# Mutating a nanobody against a Tudor domain-containing protein

The target is a Tudor domain-containing protein from Rotaria sp. Silwood2, possibly just one domain of it.

Target sequence: MKIPSLNPEVGSMVRVYGSHVNDLNDFYLYSSWSHHKLLQLDQQLAEAYSQSSSYNIYLFLFKINIISFIDRSSTTASEEFNIGDYCAYQSENEVWYRGLIRERDSNGNAIVFKIDYGDVQHIPIRLLRPLEEWMFEVPRLAIHCSLADLVKPINDWSSEVISQFGSQLTKSFLYGKFINYNKSTDILSVEIKEKESNISFNKVFEPYQKEQSTFPMNDKLVYKRMLIKYLFIYFIFLTLFVERYSNGKIRS

Starting nanobody, numbered sequentially: EVQLVESGGGLVQPGRSLTLSCAASGFYLHIDIMGWYRQAPGKQRELVAAINGRKTNYADSVKGRFTISRDNAKNSIYLQMNSLRPEDTALYYCAKGGSLGNSSIEGINPAYWGQGTQVTVSS

This is the structural model for those sequences.
């Protein structure tokens, strides 16, 4: 069984919220609809798995290091959860997640992709639970995205650029326009705009794509990053203040 | 724009209860770390309670008496304060930490604050 990706409406502008960022070509968003469904799913998962007192005791003992996951002799548990299988598990914040197993390590832990969030977590295989049938009917609620019209630089995006992009995804009232669906990667191209300034993140980050590939000196990259960070923050700050203090109905 | 608005403060007698509310706008509450802080006259602001997902955390001075909760449908958090004592007298603030990446789990590193609601416990 497979859990399908969301099919968001291409061409419309929708409110979006950042979930997880790996880089500018690999990040996850929610629409208002998918975020609403996530709240419902969170409650449904909590209700579905809340009954097992023995599981809760085992999870507690593992969290305080009374038991370790070194059960290499338990081939039955390991054989139930293989790479590519779906699962459920509870994290230390006590939230239940739907997961997809990406990797298994030699210590009996799994690297689990959180299909509704976009990040990964290391979790002992013994703590994984099967998904119920109805849980396969809910699509992946985090939308896998890439910024439209930007190509990953030859030397990859710098950590500073990635951090700046992630910071902006949490602080702004954002709209996304889904431009195109890449069938081979299951990734949607998106244009992201801040509501009040109408600033396109795609335009803001475009210069970093080119300059990083052609600039060999570390000092130039440092100055460029500082300058663009300053200009981006200043421009956002200025436009938000102007709209806030202009005493006009700029948006309604 | 992120806004946090507290309500529910007031004057109460020792041993009584109050419920504080914090209504949030400009973001969805469900994945953020939220908390209540208080500041008594002449003292530093201190963490009272925090909520991260479904996990809660409390200052030792309020454990067993105070309960933090979240209502995602109303986009609000609450602080139920029972068995109030004169030393609970303070200005109570709602606060929000970051939500992306490695946000402030070891303690709220608040990015946003409400304006506060006064709680006075006096006979």
């Amino acid at each position: 069984m497979k859990i399908p990706s969301l099919n968001p409406e291409v061409g419309s502008m929708v409110r979006v919220y950042g979930s997880h960022v790996n880089d500018l070509n690999d990040f996850y968003l929610y629409s208002s609809w998918s975020h609403h469904k996530l709240l419902q799913l969170d409650q449904q998962l909590a209700e579905a798995y809340s009954q097992s007192s023995s599981y809760n005791i085992y999870l507690f003992l593992f969290k305080i290091n009374i038991i370790s996951f070194i059960d290499r002799s338990s081939t039955t548990a390991s054989e139930e959860f293989n790479i590519g299988d779906y699962c459920a598990y509870q994290s230390e914040n006590e939230v239940w997640y739907r997961g997809l197993i990406r990797e298994r390590d030699s210590n009996g832990n799994a690297i689990v992709f959180k299909i509704d969030y976009g990040d990964v977590q290391h979790i002992p295989i013994r703590l994984l639970r099967p998904l119920e049938e109805w849980m396969f009917e809910v699509p992946r609620l985090a939308i896998h995205c890439s910024l439209a019209d930007l190509v990953k630089p030859i030397n990859d995006w710098s950590s500073e650029v990635i951090s700046q992009f992630g910071s902006q995804l949490t602080k702004s009232f954002l709209y996304g326009k889904f431009i195109n669906y890449n069938k081979s990667t299951d990734i949607l191209s998106v244009e992201i705009k801040e509501k009040e300034s109408n600033i396109s993140f795609n335009k803001v980050f475009e210069p970093y794509q080119k300059e990083q590939s052609t600039f060999p000196m570390n000092d130039k990259l440092v100055y460029k990053r500082m300058l663009i960070k300053y200009l981006f923050i200043y421009f956002i700050f200025l436009t938000l203040f102007v709209e806030r203090y202009s005493n006009g109905k700029i948006r309604s | 724009e992120v806004q946090l608005v507290e309500s529910g403060g007031g004057l109460v007698q020792p041993g009584r209860s109050l419920t504080l509310s914090c209504a949030a706008s400009g973001f969805y509450l469900h994945i953020d770390i939220m908390g209540w802080y208080r500041q008594a006259p002449g003292k530093q602001r201190e963490l009272v309670a925090a909520i991260n997902g479904r996990k809660t955390n409390y200052a030792d001075s309020v454990k067993g008496r105070f309960t933090i909760s979240r209502d995602n449908a109303k986009n609000s958090i609450y602080l139920q304060m029972n068995s109030l004592r004169p030393e609970d007298t303070a200005l109570y603030y709602c606060a929000k930490g970051g939500s992306l990446g490695n946000s402030s789990i070891e303690g709220i590193n608040p990015a946003y604050w409400g304006q506060g609601t006064q709680v006075t416990v006096s006979s």

Every structure and outcome here is a model's prediction, not an experimental result.

## Round 1: H30M+G53L

The starting nanobody is the first template, and the model cannot place it reliably on the target. Its His30 in CDR1 becomes methionine, and Gly53 in CDR2 becomes leucine.

H30M+G53L is a predicted loss for binding. The variant's placement is also uncertain, so no contacts explain the result. The template stays.

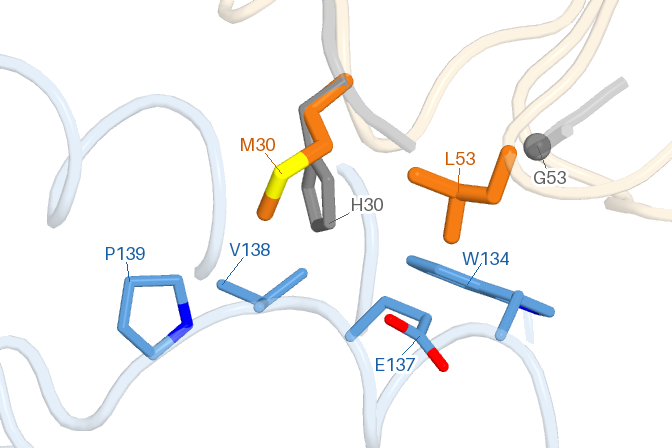
H30M+G53L near target Trp134, Glu137 and Val138, with the old binder overlaid on the new pose, old side chains gray, new ones orange and target residues blue. Dashes in these pictures mark polar contacts in a single prediction; the description keeps to bonds found in a majority of the models.

## Round 2: Y28Q+G53M+R54Q

Glutamines replace the binder's aromatic Tyr28 in CDR1 and positive Arg54 in CDR2, while Gly53 becomes methionine. None has assignable contacts in the template.

The predicted outcome for engagement of the target is a loss. With still no dependable pose, the cause is unclear, and the mutations are dropped.

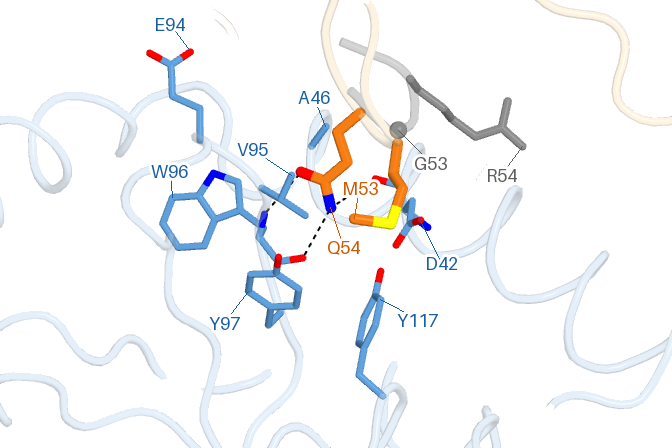
G53M+R54Q near target Asp42, Glu94 and Val95, with the old binder overlaid on the new pose.

## Round 3: L29S+I33V+N102D

In CDR1, Leu29 becomes a polar serine and Ile33 shrinks to valine. In CDR3, Asn102 becomes a negative aspartate. Their earlier contacts are unknown.

Think of this trio as a predicted upgrade to binding; it becomes the template. The nanobody now has a defined pose, although none of the new residues touches the target consistently. They may act through loop shape, and their contributions cannot be separated.

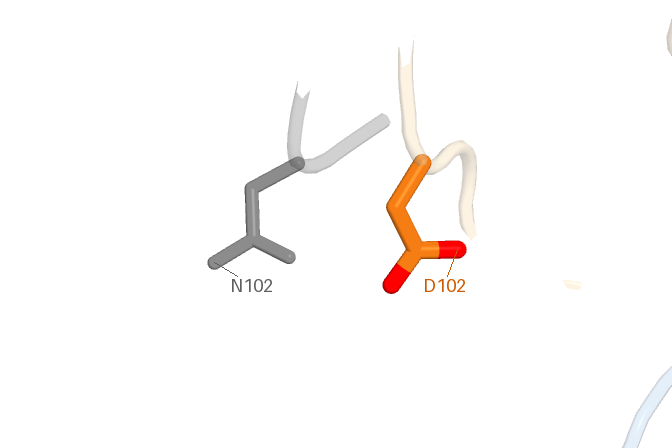
N102D, with no target residue near enough to draw.

## Round 4: R54L

Binder Arg54 forms a salt bridge with target Asp42, rests against Glu94 and shares a backbone-to-backbone hydrogen bond with Asn93. Here it becomes leucine.

Predicted binding under R54L is severely impaired, and the template keeps arginine. The model no longer settles on a pose. Leucine could still make a backbone hydrogen bond but offers no charge to the two acidic target residues, so losing the salt bridge is a likely cause.

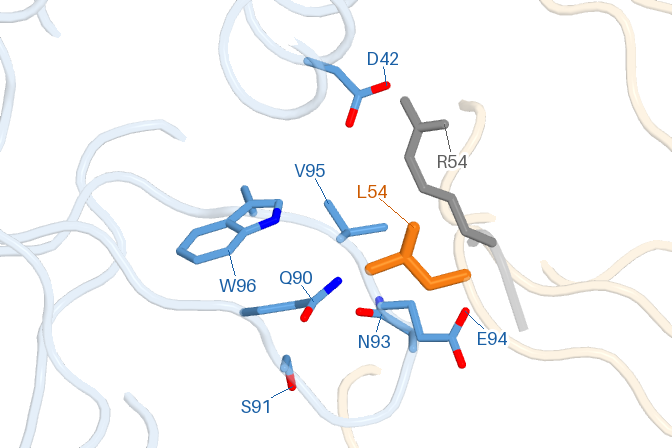
R54L overlaid on the template's pose, near target Asp42, Asn93 and Glu94.

## Round 5: F27L+G53L

Phe27 in CDR1 packs against target Tyr17 and His35, while binder Gly53 grazes target Asn93 and Val95. Both become leucine.

F27L+G53L is a large predicted loss for binding and is discarded. No reliable pose remains. Leucine may fit the target's rings less well than a flat phenyl group, or position 53 may lack room for a side chain.

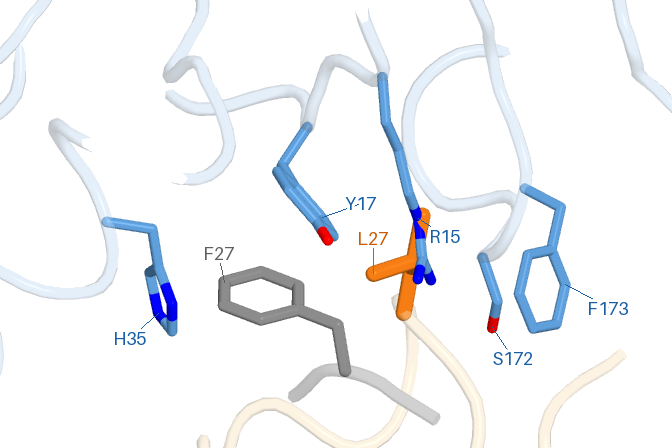
F27L overlaid on the template's pose, near target Tyr17, His35 and Ser172.

## Round 6: Y28F

Binder Tyr28 makes only light contact with target His35. Phenylalanine keeps its ring and removes its hydroxyl.

For engagement of the target, the computed outcome is an improvement, and Y28F joins the template. Phe28 still only brushes His35, but Ile105 in CDR3 now lies against target Asn93. The benefit may therefore be indirect, perhaps a small shift in how the loops sit.

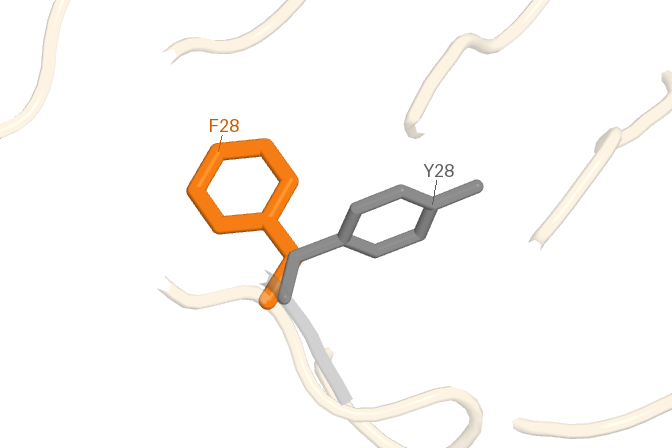
Y28F, with no target residue within drawing range.

## Round 7: F27T+R54F

Binder Phe27, now against target Tyr17, Tyr30 and His35, becomes threonine. Binder Arg54, paired with target Asp42 and touching Asn93 and Glu94, becomes phenylalanine.

Think of F27T+R54F as a steep downgrade to predicted binding. The pose becomes uncertain, and the template stands. Given R54L, removing the arginine could be enough, though lost aromatic packing at position 27 may contribute.

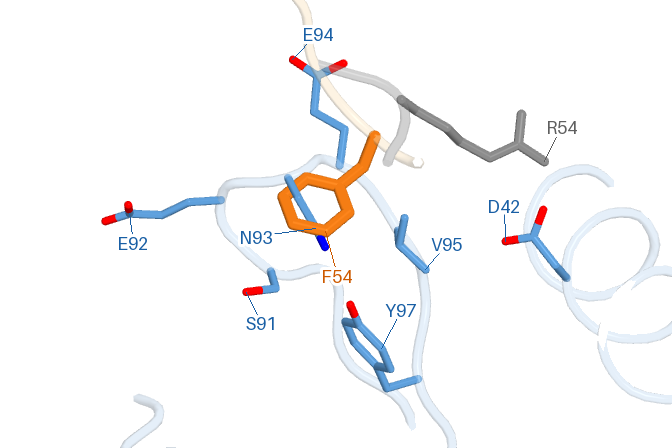
R54F overlaid on the template's pose, near target Asp42, Asn93 and Glu94.

## Round 8: I31E+G98L

Ile31 in CDR1 sits against target Val95 and Tyr117 and becomes glutamate. Gly98 in CDR3, which has no persistent target contact, becomes leucine.

Modelled binding under I31E+G98L is greatly impaired, so neither is kept. Glu31 hydrogen-bonds to target Tyr97, packs against Tyr97 and Tyr117, and forms a salt bridge with Lys114. However, it also approaches the target's negative Asp119, and binder Ile105 loses its packing with target Asn93. Repulsion and the cost of stripping water from a carboxylate may outweigh the new bonds, or Leu98 may disturb CDR3.

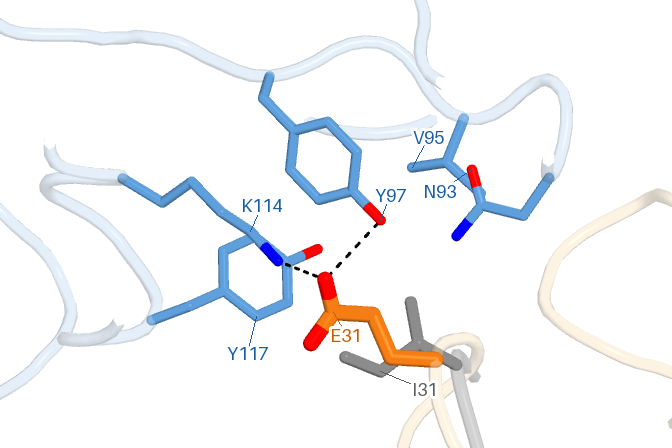
I31E among target Val95, Tyr97, Lys114 and Tyr117.

## Round 9: I105S+I108F

In CDR3, Ile105 leans on target Asn93 and becomes serine. Ile108, with no regular partner on the target, becomes phenylalanine.

I105S+I108F is a predicted gain for binding and gives the new template. Ser105 only skims target Glu92, and Phe108 makes no lasting contact, so the contacts do not explain the gain. It does suggest that the packing by Ile105 is dispensable.

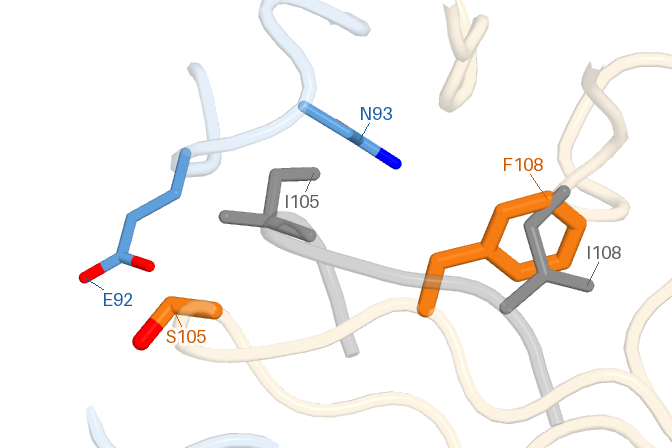
I105S+I108F with target Glu92 and Asn93.

## Round 10: N52Y+R54A

Asn52 in CDR2, lightly touching target Asn93, becomes tyrosine. Binder Arg54, which now hydrogen-bonds to target Gln43 as well as contacting Asp42, Asn93 and Glu94, becomes alanine.

The expected outcome for engagement is a heavy loss, leaving the template unchanged. The variant cannot be placed with confidence. Alanine supplies neither arginine's charge nor its reach, which probably matters, although Tyr52 may share the blame.

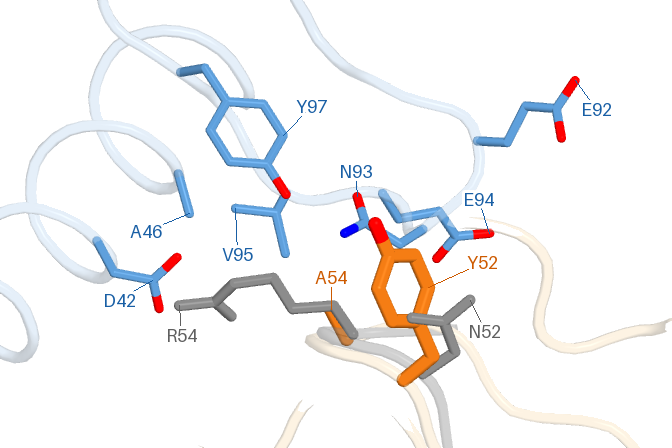
N52Y+R54A overlaid on the template's pose, near target Asp42, Asn93 and Glu94.

## Round 11: N52R+G101Q+S105I

Binder Asn52, brushing target Asn93, becomes arginine. In CDR3, Gly101 has no stable contact and becomes glutamine, while Ser105, grazing target Glu92, returns to isoleucine.

Think of this set as a major predicted downgrade to binding; it is not carried forward. There is no trustworthy pose to show why. Earlier templates hold a pose with Ile105, so bulk at position 52 or lost flexibility at 101 seems the likelier cause.

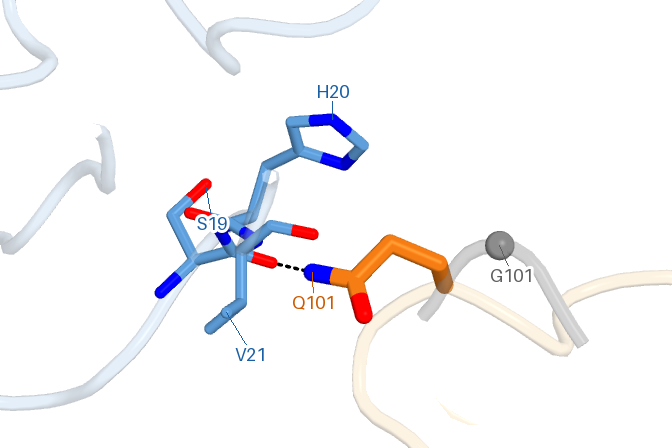
G101Q near target Ser19, His20 and Val21.

## Round 12: I31L+N52Y

Binder Ile31, against target Val95 and Tyr117, becomes its isomer leucine. Binder Asn52, just reaching target Asn93, becomes tyrosine.

Predicted binding under I31L+N52Y is impaired, and the template stays. Leu31 keeps the same partners, and Tyr52 packs more fully against Asn93, so the contacts offer no clear explanation. Altered branching or the larger ring may fit less comfortably.

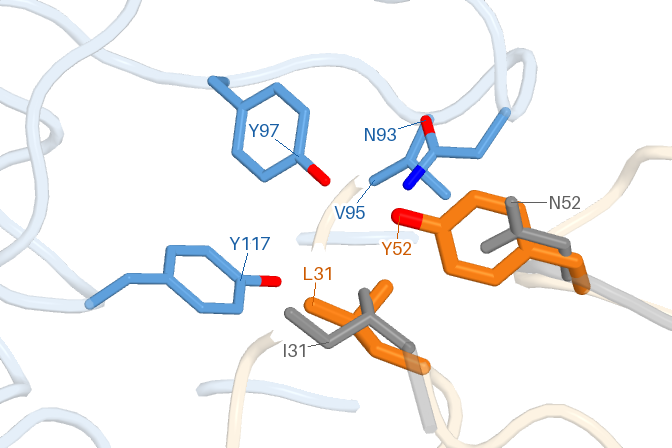
I31L+N52Y near target Asn93, Val95, Tyr97 and Tyr117.

## Round 13: G26K

Gly26 in CDR1 hydrogen-bonds through its backbone to Ser172 in a target loop. Lysine adds a long, positive side chain.

G26K is a large loss for computed binding, so glycine stays. The variant has no dependable pose. Lysine may crowd the loop, be repelled by target Lys171, or resist a backbone shape that glycine adopts easily.

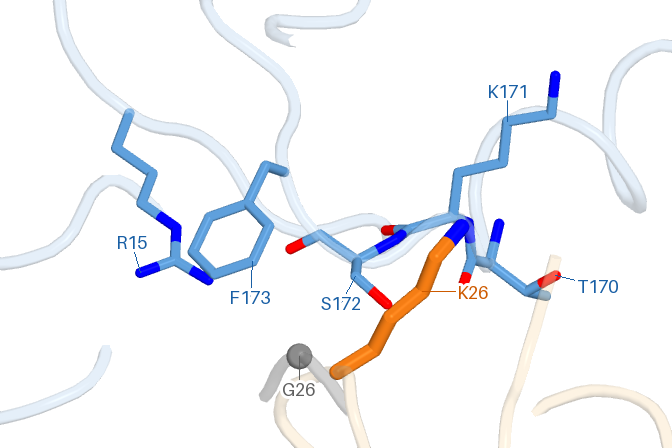
G26K overlaid on the template's pose, near target Arg15, Lys171 and Ser172.

## Round 14: F27V+F28N+S105T

Binder Phe27, against target Tyr17 and His35, becomes valine, and neighbouring Phe28, brushing His35, becomes asparagine. Binder Ser105, lightly touching target Glu92, becomes threonine.

The predicted outcome for engagement is a sharp loss, and the template is retained. The model cannot place this variant reliably. Removing both rings probably weakens packing around target His35, consistent with the other Phe27 replacements, though no single mutation is isolated.

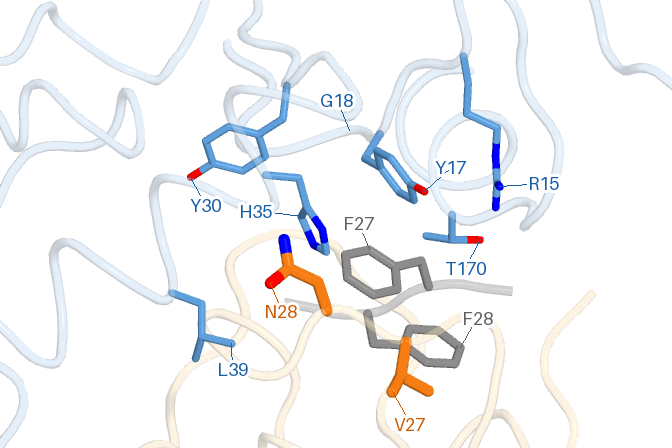
F27V+F28N near target Tyr17, Tyr30 and His35.

## The resulting design

The best design is the round 9 template, carrying Y28F+L29S+I33V+N102D+I105S+I108F. It is predicted to bind far better than the start, with moderate confidence in its interface.

Final sequence: EVQLVESGGGLVQPGRSLTLSCAASGFFSHIDVMGWYRQAPGKQRELVAAINGRKTNYADSVKGRFTISRDNAKNSIYLQMNSLRPEDTALYYCAKGGSLGDSSSEGFNPAYWGQGTQVTVSS

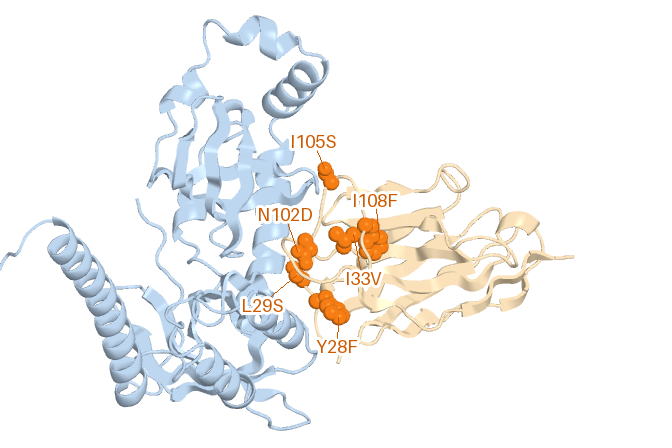
The whole final complex, with the target pale blue, the binder pale orange and side chains that differ from the start as orange spheres.

## What this target wants from a binder

The predictions favor an interface carried mainly by CDR1 and CDR2. In CDR2, they favor a long, positive arginine at position 54, reaching Asp42 and Gln43 on a target helix. Binder Arg54 and Lys55 also hydrogen-bond to the backbone of target Asn93 and rest against Glu94.

In CDR1, they favor glycine at 26 beside target Ser172, an aromatic ring at 27 against target Tyr17 and His35, and hydrophobic isoleucine at 31 against target Val95 and Tyr117. Binder His30 lies against target Leu38, Leu39 and Asp42 and hydrogen-bonds to Tyr117. Elsewhere, framework Asn72 meets target Leu39, and Leu100 in CDR3 meets target Ser19.

The clearest things to avoid, each tested alone, are leucine at binder position 54 and lysine at 26. Replacing Phe27 or Ile31, or enlarging Asn52 or Gly53, also looks unfavorable, though only combined mutations show this. The predicted gains come from keeping these residues and adjusting nearby loop positions whose new side chains touch the target little or not at all.